Student: The target is bacterial acyl carrier protein: MDRNGLRRELLELLYQDTGQRYEHLEDCVTLREGLGLDSVDLVSLVMQIESRYQIRLDSKELQSVEKVGDLLDLLERKVVASPAARAA
The starting minibinder is: PPRYVYERALRLAGLRVAFRIDLEYFADGTARVTLAADVDGRRSAKEKTIRPTQDTPEELIAHIEEYFLMLVKMFHQ

Backbone model:
């Protein structure tokens, strides 16, 4: 799965979690201001990501995540670059 | 099903923070997670059923708490 695939799946998780449809998740959109997510919303999103991909995102890794692009960069490192994470 | 509840109230970054984490485990290995919080009077809550990556409910609670408190600090600094 490539970055565009991860972006589409993130759109689905956001819709499932918030009920809002986001047409595009451009890399420059901020998670807090641009998507309107509070702290509880972001914890919910992170838990869903960890559950869907069966990965662990450390709080230190998340401290540098401000924008959609930052989150996608992190997911690419954890999901796409790790062939063992896709073995089911 | 096993159920675990964790509540805490503290001051963080000049804010009054109270939250509750409620876990309910199912036989298939999934868990219903509820996080409810009050941050300076602003209340929010989410409930989701997930497949945890942590081995114990204590580890999952610690994971959720660590993320939640970190995000509260980031959003109010």
């Amino acid at each position: 799965m490539d970055r565009n695939g991860l972006r589409r799946e993130l759109l689905e998780l956001l819709y499932q979690d918030t009920g809002q449809r986001y047409e595009h998740l451009e890399d420059c959109v901020t998670l807090r201001e641009g998507l309107g997510l509070d702290s509880v919303d972001l914890v919910s999103l992170v838990m869903q990501i960890e559950s869907r991909y069966q990965i662990r995102l450390d709080s230190k890794e998340l401290q540098s995540v401000e924008k959609v692009g930052d989150l996608l960069d992190l997911l690419e490192r954890k999901v796409v670059a790790s062939p063992a994470a896709r073995a089911a | 099903p096993p159920r675990y509840v964790y509540e805490r109230a503290l001051r963080l970054a000049g804010l009054r923070v109270a939250f509750r984490i409620d876990l309910e485990y199912f036989a298939d290995g999934t868990a219903r997670v509820t996080l409810a919080a009050d941050v300076d009077g602003r209340r929010s809550a989410k409930e989701k059923t997930i497949r945890p990556t942590q081995d114990t409910p204590e580890e999952l609670i610690a994971h959720i708490e660590e993320y939640f408190l970190m995000l509260v600090k980031m959003f109010h600094q």

Tutor: Every structure and binding effect here is predicted by computation, not measured.

Student: So if I mutate the binder's isoleucine 64 to valine, does binding go down?

Tutor: No, it is predicted to hold steady. Both side chains reach from the binder's helix to target Met47, so the extra carbon seems dispensable. The starting sequence remains the working design.

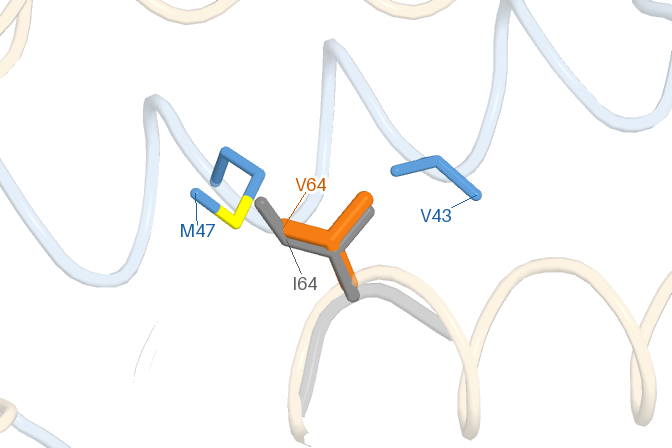
Isoleucine 64 to valine near target Val43 and Met47, with the old side chain gray, the new orange and target residues blue. Throughout, dashed lines are the polar contacts of just the one model drawn; the text follows the consensus of the predictions, so the two can differ.

Student: My colleague thinks isoleucine 50 to asparagine weakens binding. Is that true?

Tutor: Yes, the prediction agrees. On the binder's fourth strand, isoleucine lies against target Met47 and Ser51, while asparagine keeps only Ser51. A polar amide is probably a poor partner for greasy methionine.

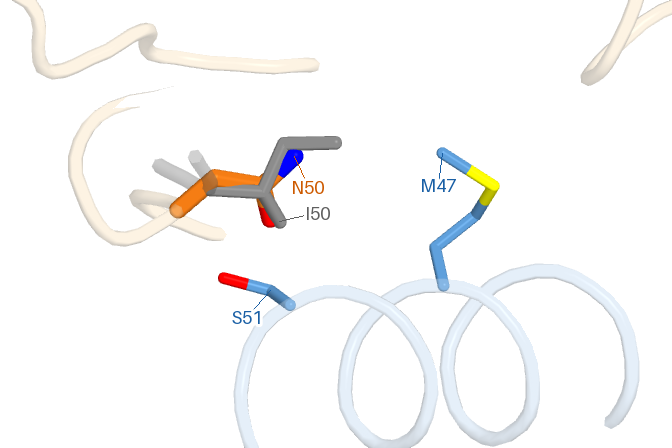
Isoleucine 50 to asparagine, with target Met47 and Ser51.

Student: Does lysine 46 to arginine, with methionine 74 to leucine, leave binding intact?

Tutor: Yes, predicted binding is essentially untouched. On the fourth strand, arginine keeps lysine's salt bridge to target Asp41 and adds one to Asp17, without evident benefit. On the helix, leucine meets target Gln63 as methionine does.

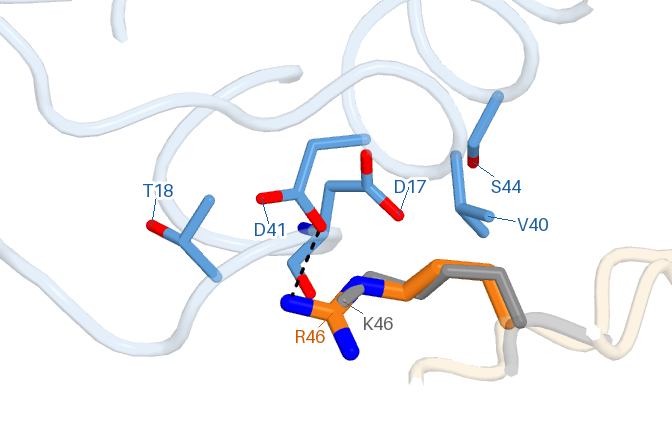
Lysine 46 to arginine, with target Asp17, Val40, Asp41 and Ser44.

Student: Any binding benefit from arginine 51 to methionine?

Tutor: No predicted benefit, no harm. This loop residue hydrogen-bonds to target Ser51 and Gln54 through its backbone, so methionine preserves both bonds, giving up only the packing against Gln54.

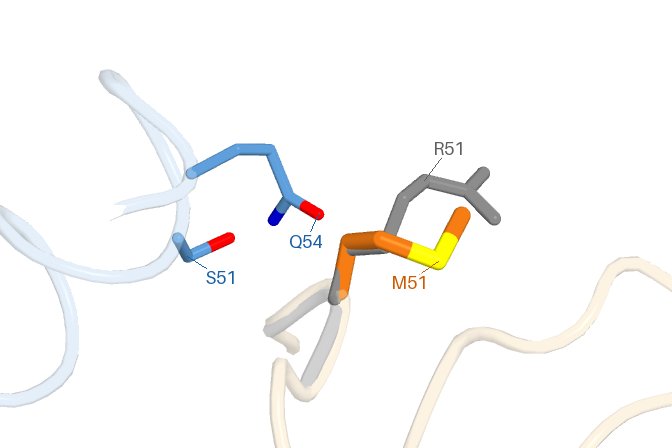
Arginine 51 to methionine, with target Ser51 and Gln54.

Student: What's the effect of glutamate 66 to proline plus phenylalanine 68 to isoleucine?

Tutor: Negative, as modelled. Proline loses glutamate's hydrogen bond to target Ser59 and may strain the binder's helix. Phenylalanine spans target Ser39, Val40 and Val43, whereas isoleucine reaches only Val43. Either mutation could be responsible.

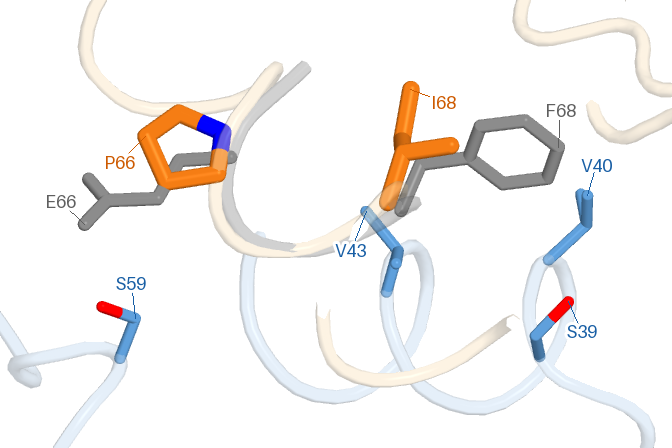
Glutamate 66 to proline and phenylalanine 68 to isoleucine, with target Ser39, Val40, Val43 and Ser59.

Student: If I introduce valine 72 to leucine, does binding drop?

Tutor: No, computed binding holds steady. The longer helix side chain settles against target Ser39, which valine only grazes, but a small polar serine probably offers leucine little to bury.

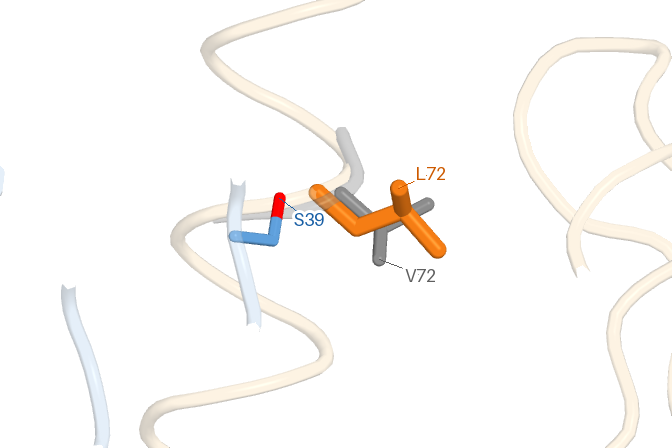
Valine 72 to leucine, with target Ser39.

Student: Is my colleague right that alanine 45 to tryptophan with lysine 48 to histidine binds more poorly?

Tutor: No, predicted binding is comparable. Both sit on the fourth strand, where tryptophan, like alanine, hardly reaches target Val40. Histidine gives up a salt bridge to target Asp17 and a hydrogen bond to Gln16's backbone, but bonds to target Ser44 and touches Met47, perhaps an even trade.

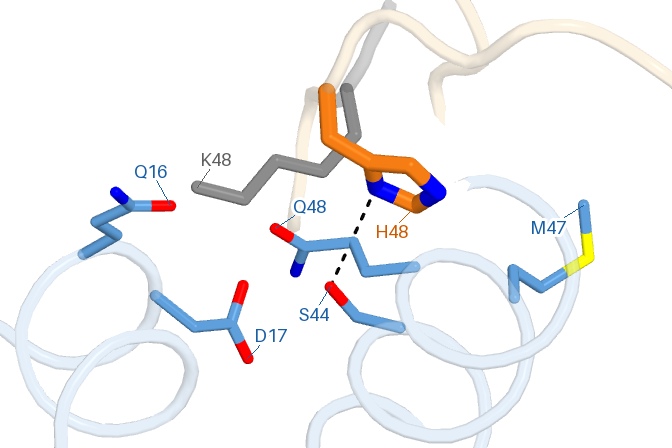
Lysine 48 to histidine, with target Gln16, Asp17, Ser44, Met47 and Gln48.

Student: Does threonine 53 to isoleucine leave binding intact?

Tutor: Yes, essentially unchanged in the prediction. This loop residue extends its contact from target Gln54 to Glu50 and Arg56 too, but those charged neighbours presumably offer a hydrocarbon little reward.

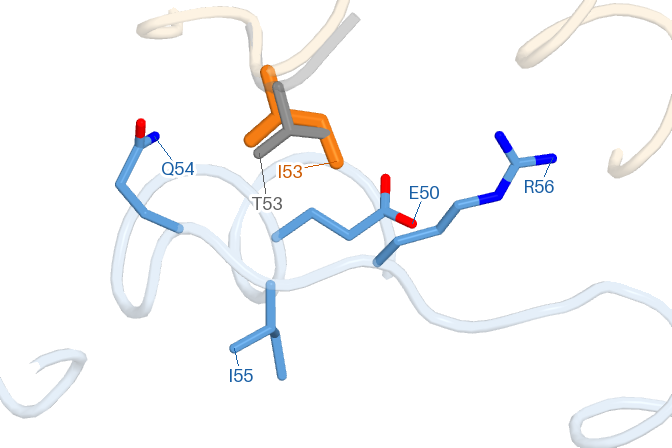
Threonine 53 to isoleucine, with target Glu50, Gln54 and Arg56.

Student: Any benefit from lysine 46 to methionine?

Tutor: Neither benefit nor harm is predicted. Methionine still rests on target Val40 and Ser44 but loses the Asp17 contact and the Asp41 salt bridge. That suggests the charge is dispensable in this design.

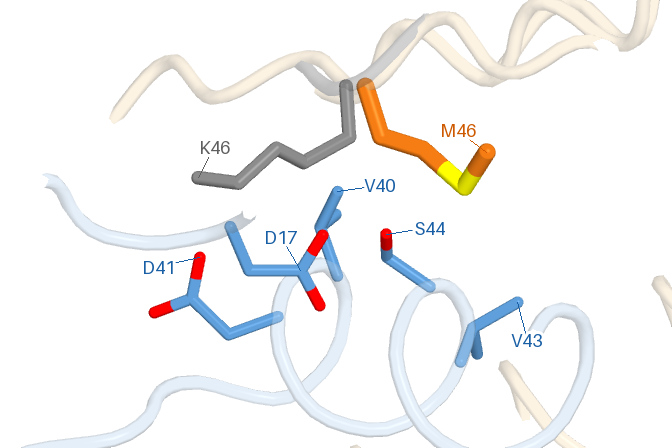
Lysine 46 to methionine, with target Asp17, Val40, Asp41 and Ser44.

Student: What does the binder's serine 44 to phenylalanine do to binding?

Tutor: Negative, and the predicted loss is large. This fourth-strand serine hydrogen-bonds to target Asp38 and touches Val40. Phenylalanine contacts both but cannot make that bond, and its ring probably crowds the carboxylate and screens it from water.

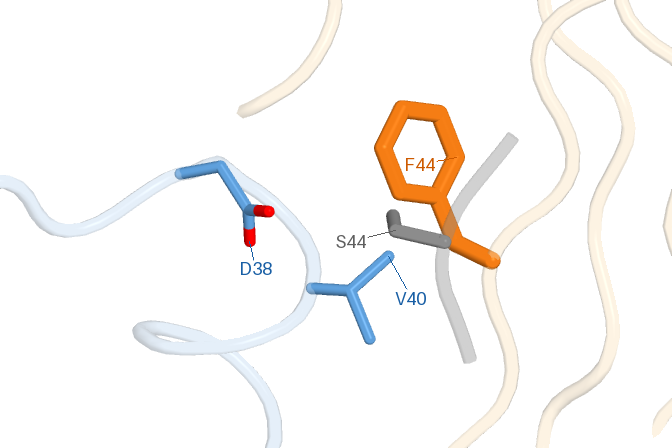
Serine 44 to phenylalanine, with target Asp38 and Val40.

Student: So if I combine arginine 51 to glutamate with glutamate 66 to aspartate, does binding go down?

Tutor: Yes, predicted binding drops. Target Gln54 loses its hydrogen bond to the binder's backbone at 51 and its packing with that loop. The shorter aspartate still bonds to target Ser59 but no longer nestles against it. This step cannot separate the two effects, and the working design is still the starting sequence.

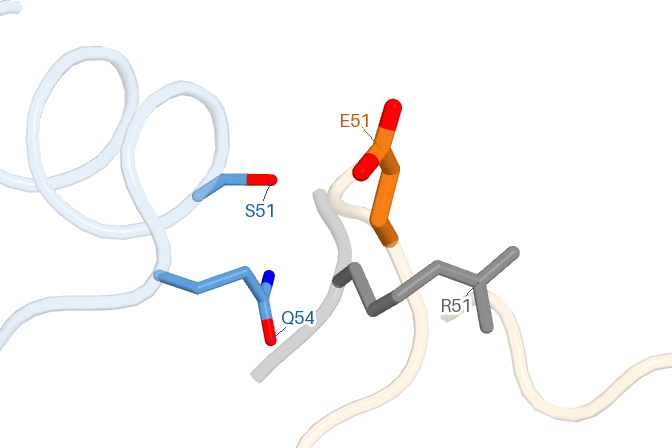
Arginine 51 to glutamate, with target Ser51 and Gln54.

Student: My colleague expects weaker binding from lysine 48 to phenylalanine plus leucine 71 to isoleucine. What's your opinion?

Tutor: It is predicted to bind more strongly, so both mutations enter the working design. Phenylalanine abandons lysine's links to target Gln16 and Asp17 and lies across target Ser44, Met47 and Gln48, while binder Lys46 picks up a salt bridge to Asp17. On the helix, isoleucine keeps leucine's contacts with target Ser39, Leu42 and Val43.

Histidine at 48 reaches the same patch without a gain, so phenylalanine's greater hydrophobicity may matter, but neither mutation is tested alone.

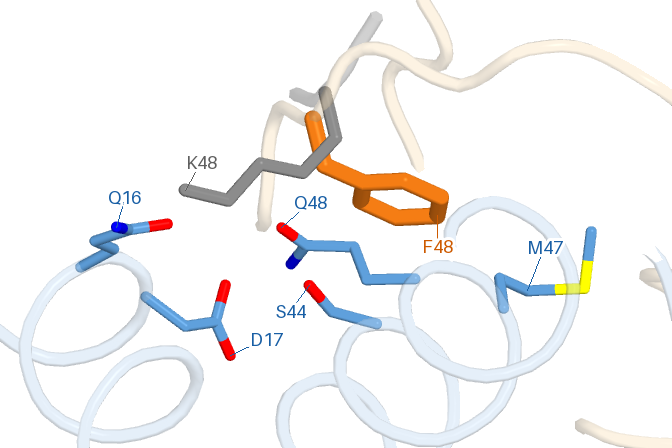
Lysine 48 to phenylalanine, with target Gln16, Asp17, Ser44, Met47 and Gln48.

Student: Does tyrosine 67 to isoleucine leave that design's binding intact?

Tutor: Yes, and it improves predicted binding, so it joins the working design. This helix position keeps target Val46, Ser59 and Leu62, yet loses contact with Met47 and hydrogen bonds to Glu50 and Leu57's backbone. The contacts don't explain the gain, though a compact hydrophobic side chain may fit more comfortably beside valine and leucine.

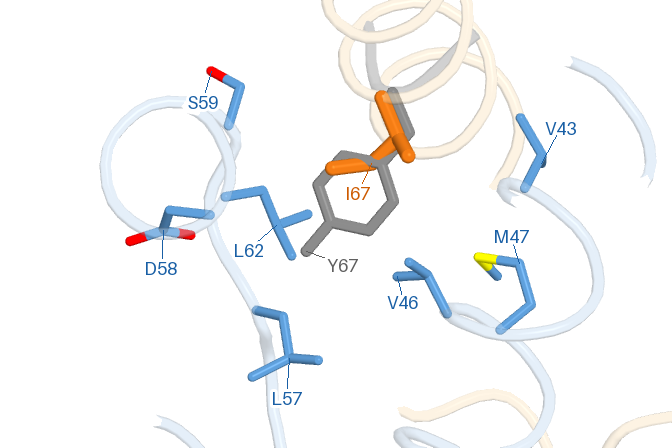
Tyrosine 67 to isoleucine, with target Val46, Met47, Leu57, Ser59 and Leu62.

Student: Any benefit from the binder's glutamine 54 to arginine with methionine 70 to leucine?

Tutor: No gain or loss is predicted. The loop arginine comes against target Arg56, adding contact but bringing like charges together. On the helix, leucine covers target Ser59, Leu62 and Gln63 just as methionine does.

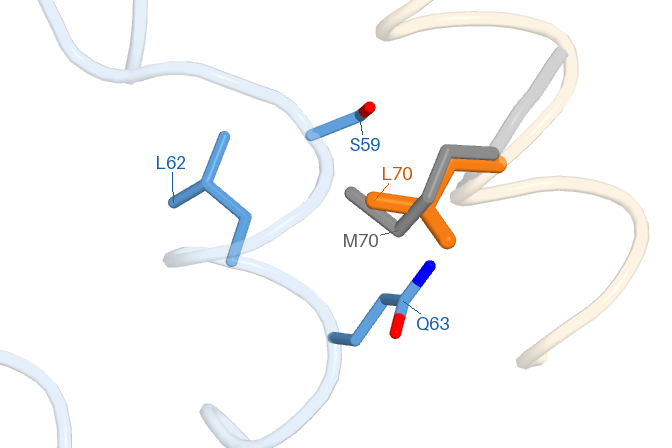
Methionine 70 to leucine, with target Ser59, Leu62 and Gln63.

Student: What's the effect of lysine 46 to tyrosine?

Tutor: Negative, by prediction. Tyrosine keeps the hydrogen bond to target Asp17's backbone but loses the salt bridges to Asp17 and Asp41 and the contact with Val40. Since uncharged methionine is tolerated in the starting design, losing Val40 may be what matters, although charge could count for more now that binder Lys48 is gone.

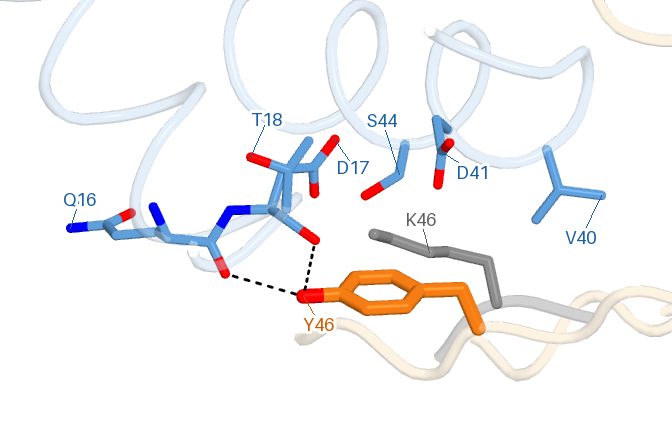
Lysine 46 to tyrosine, with target Asp17, Val40, Asp41 and Ser44.

Student: If I introduce leucine 35 to methionine and glutamate 66 to arginine, does binding go down?

Tutor: No, it is expected to hold steady, and the working design stays as it is. On the third strand, methionine covers target Val40 and Val43 like leucine. Arginine loses the hydrogen bond to target Ser59, suggesting that bond is not essential.

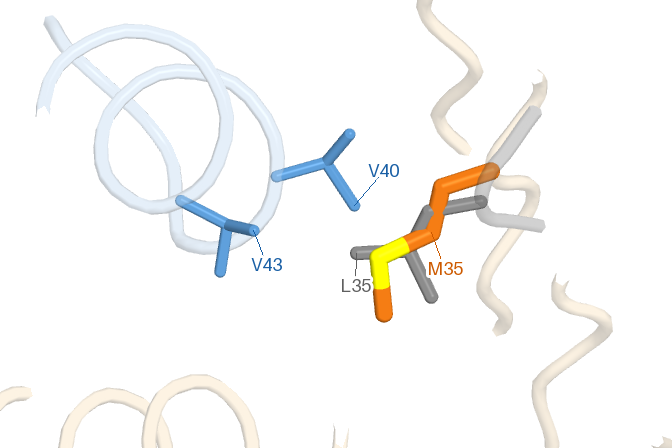
Leucine 35 to methionine, with target Val40 and Val43.

Student: Which design is best overall?

Tutor: The one carrying lysine 48 to phenylalanine, tyrosine 67 to isoleucine and leucine 71 to isoleucine. It is predicted to bind far better than the start, with a confidently modelled interface.
Its sequence is: PPRYVYERALRLAGLRVAFRIDLEYFADGTARVTLAADVDGRRSAKEFTIRPTQDTPEELIAHIEEIFLMIVKMFHQ

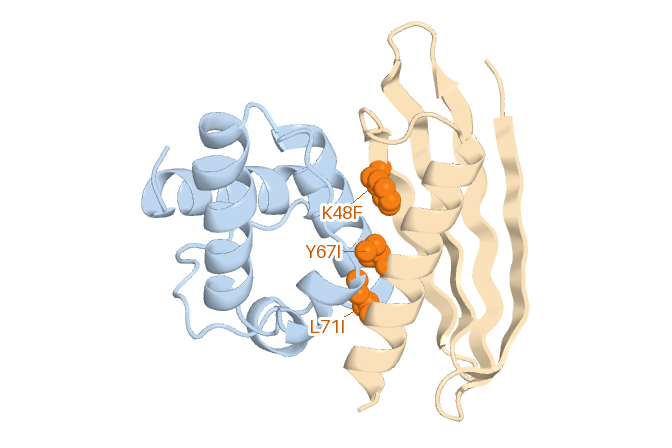
The final complex, with the target pale blue, the binder pale orange and the mutated side chains as orange spheres.

Student: What does this target want from a binder?

Tutor: The predictions favor hydrophobic cover for its helices. Binder Phe48, Ile50 and Ile64 surround target Met47. Binder Leu35, Phe68, Ile71 and Phe75 cover the patch around target Val40, Leu42 and Val43, while binder Ile67 and Met70 meet target Leu62. At 67, compact isoleucine is preferred to tyrosine despite making fewer hydrogen bonds.

At the polar edges, they favor a small serine at binder position 44, a long, flexible side chain at 46 that reaches target Val40, and a loop whose backbone at 51 bonds to target Ser51 and Gln54. Extra contacts around the rim bring little.

They argue against aromatic rings at binder positions 44 and 46, beside the target's aspartates, and against asparagine at 50. Proline or aspartate at 66, isoleucine at 68 and glutamate at 51 are also suspect, though each appears only in a paired step.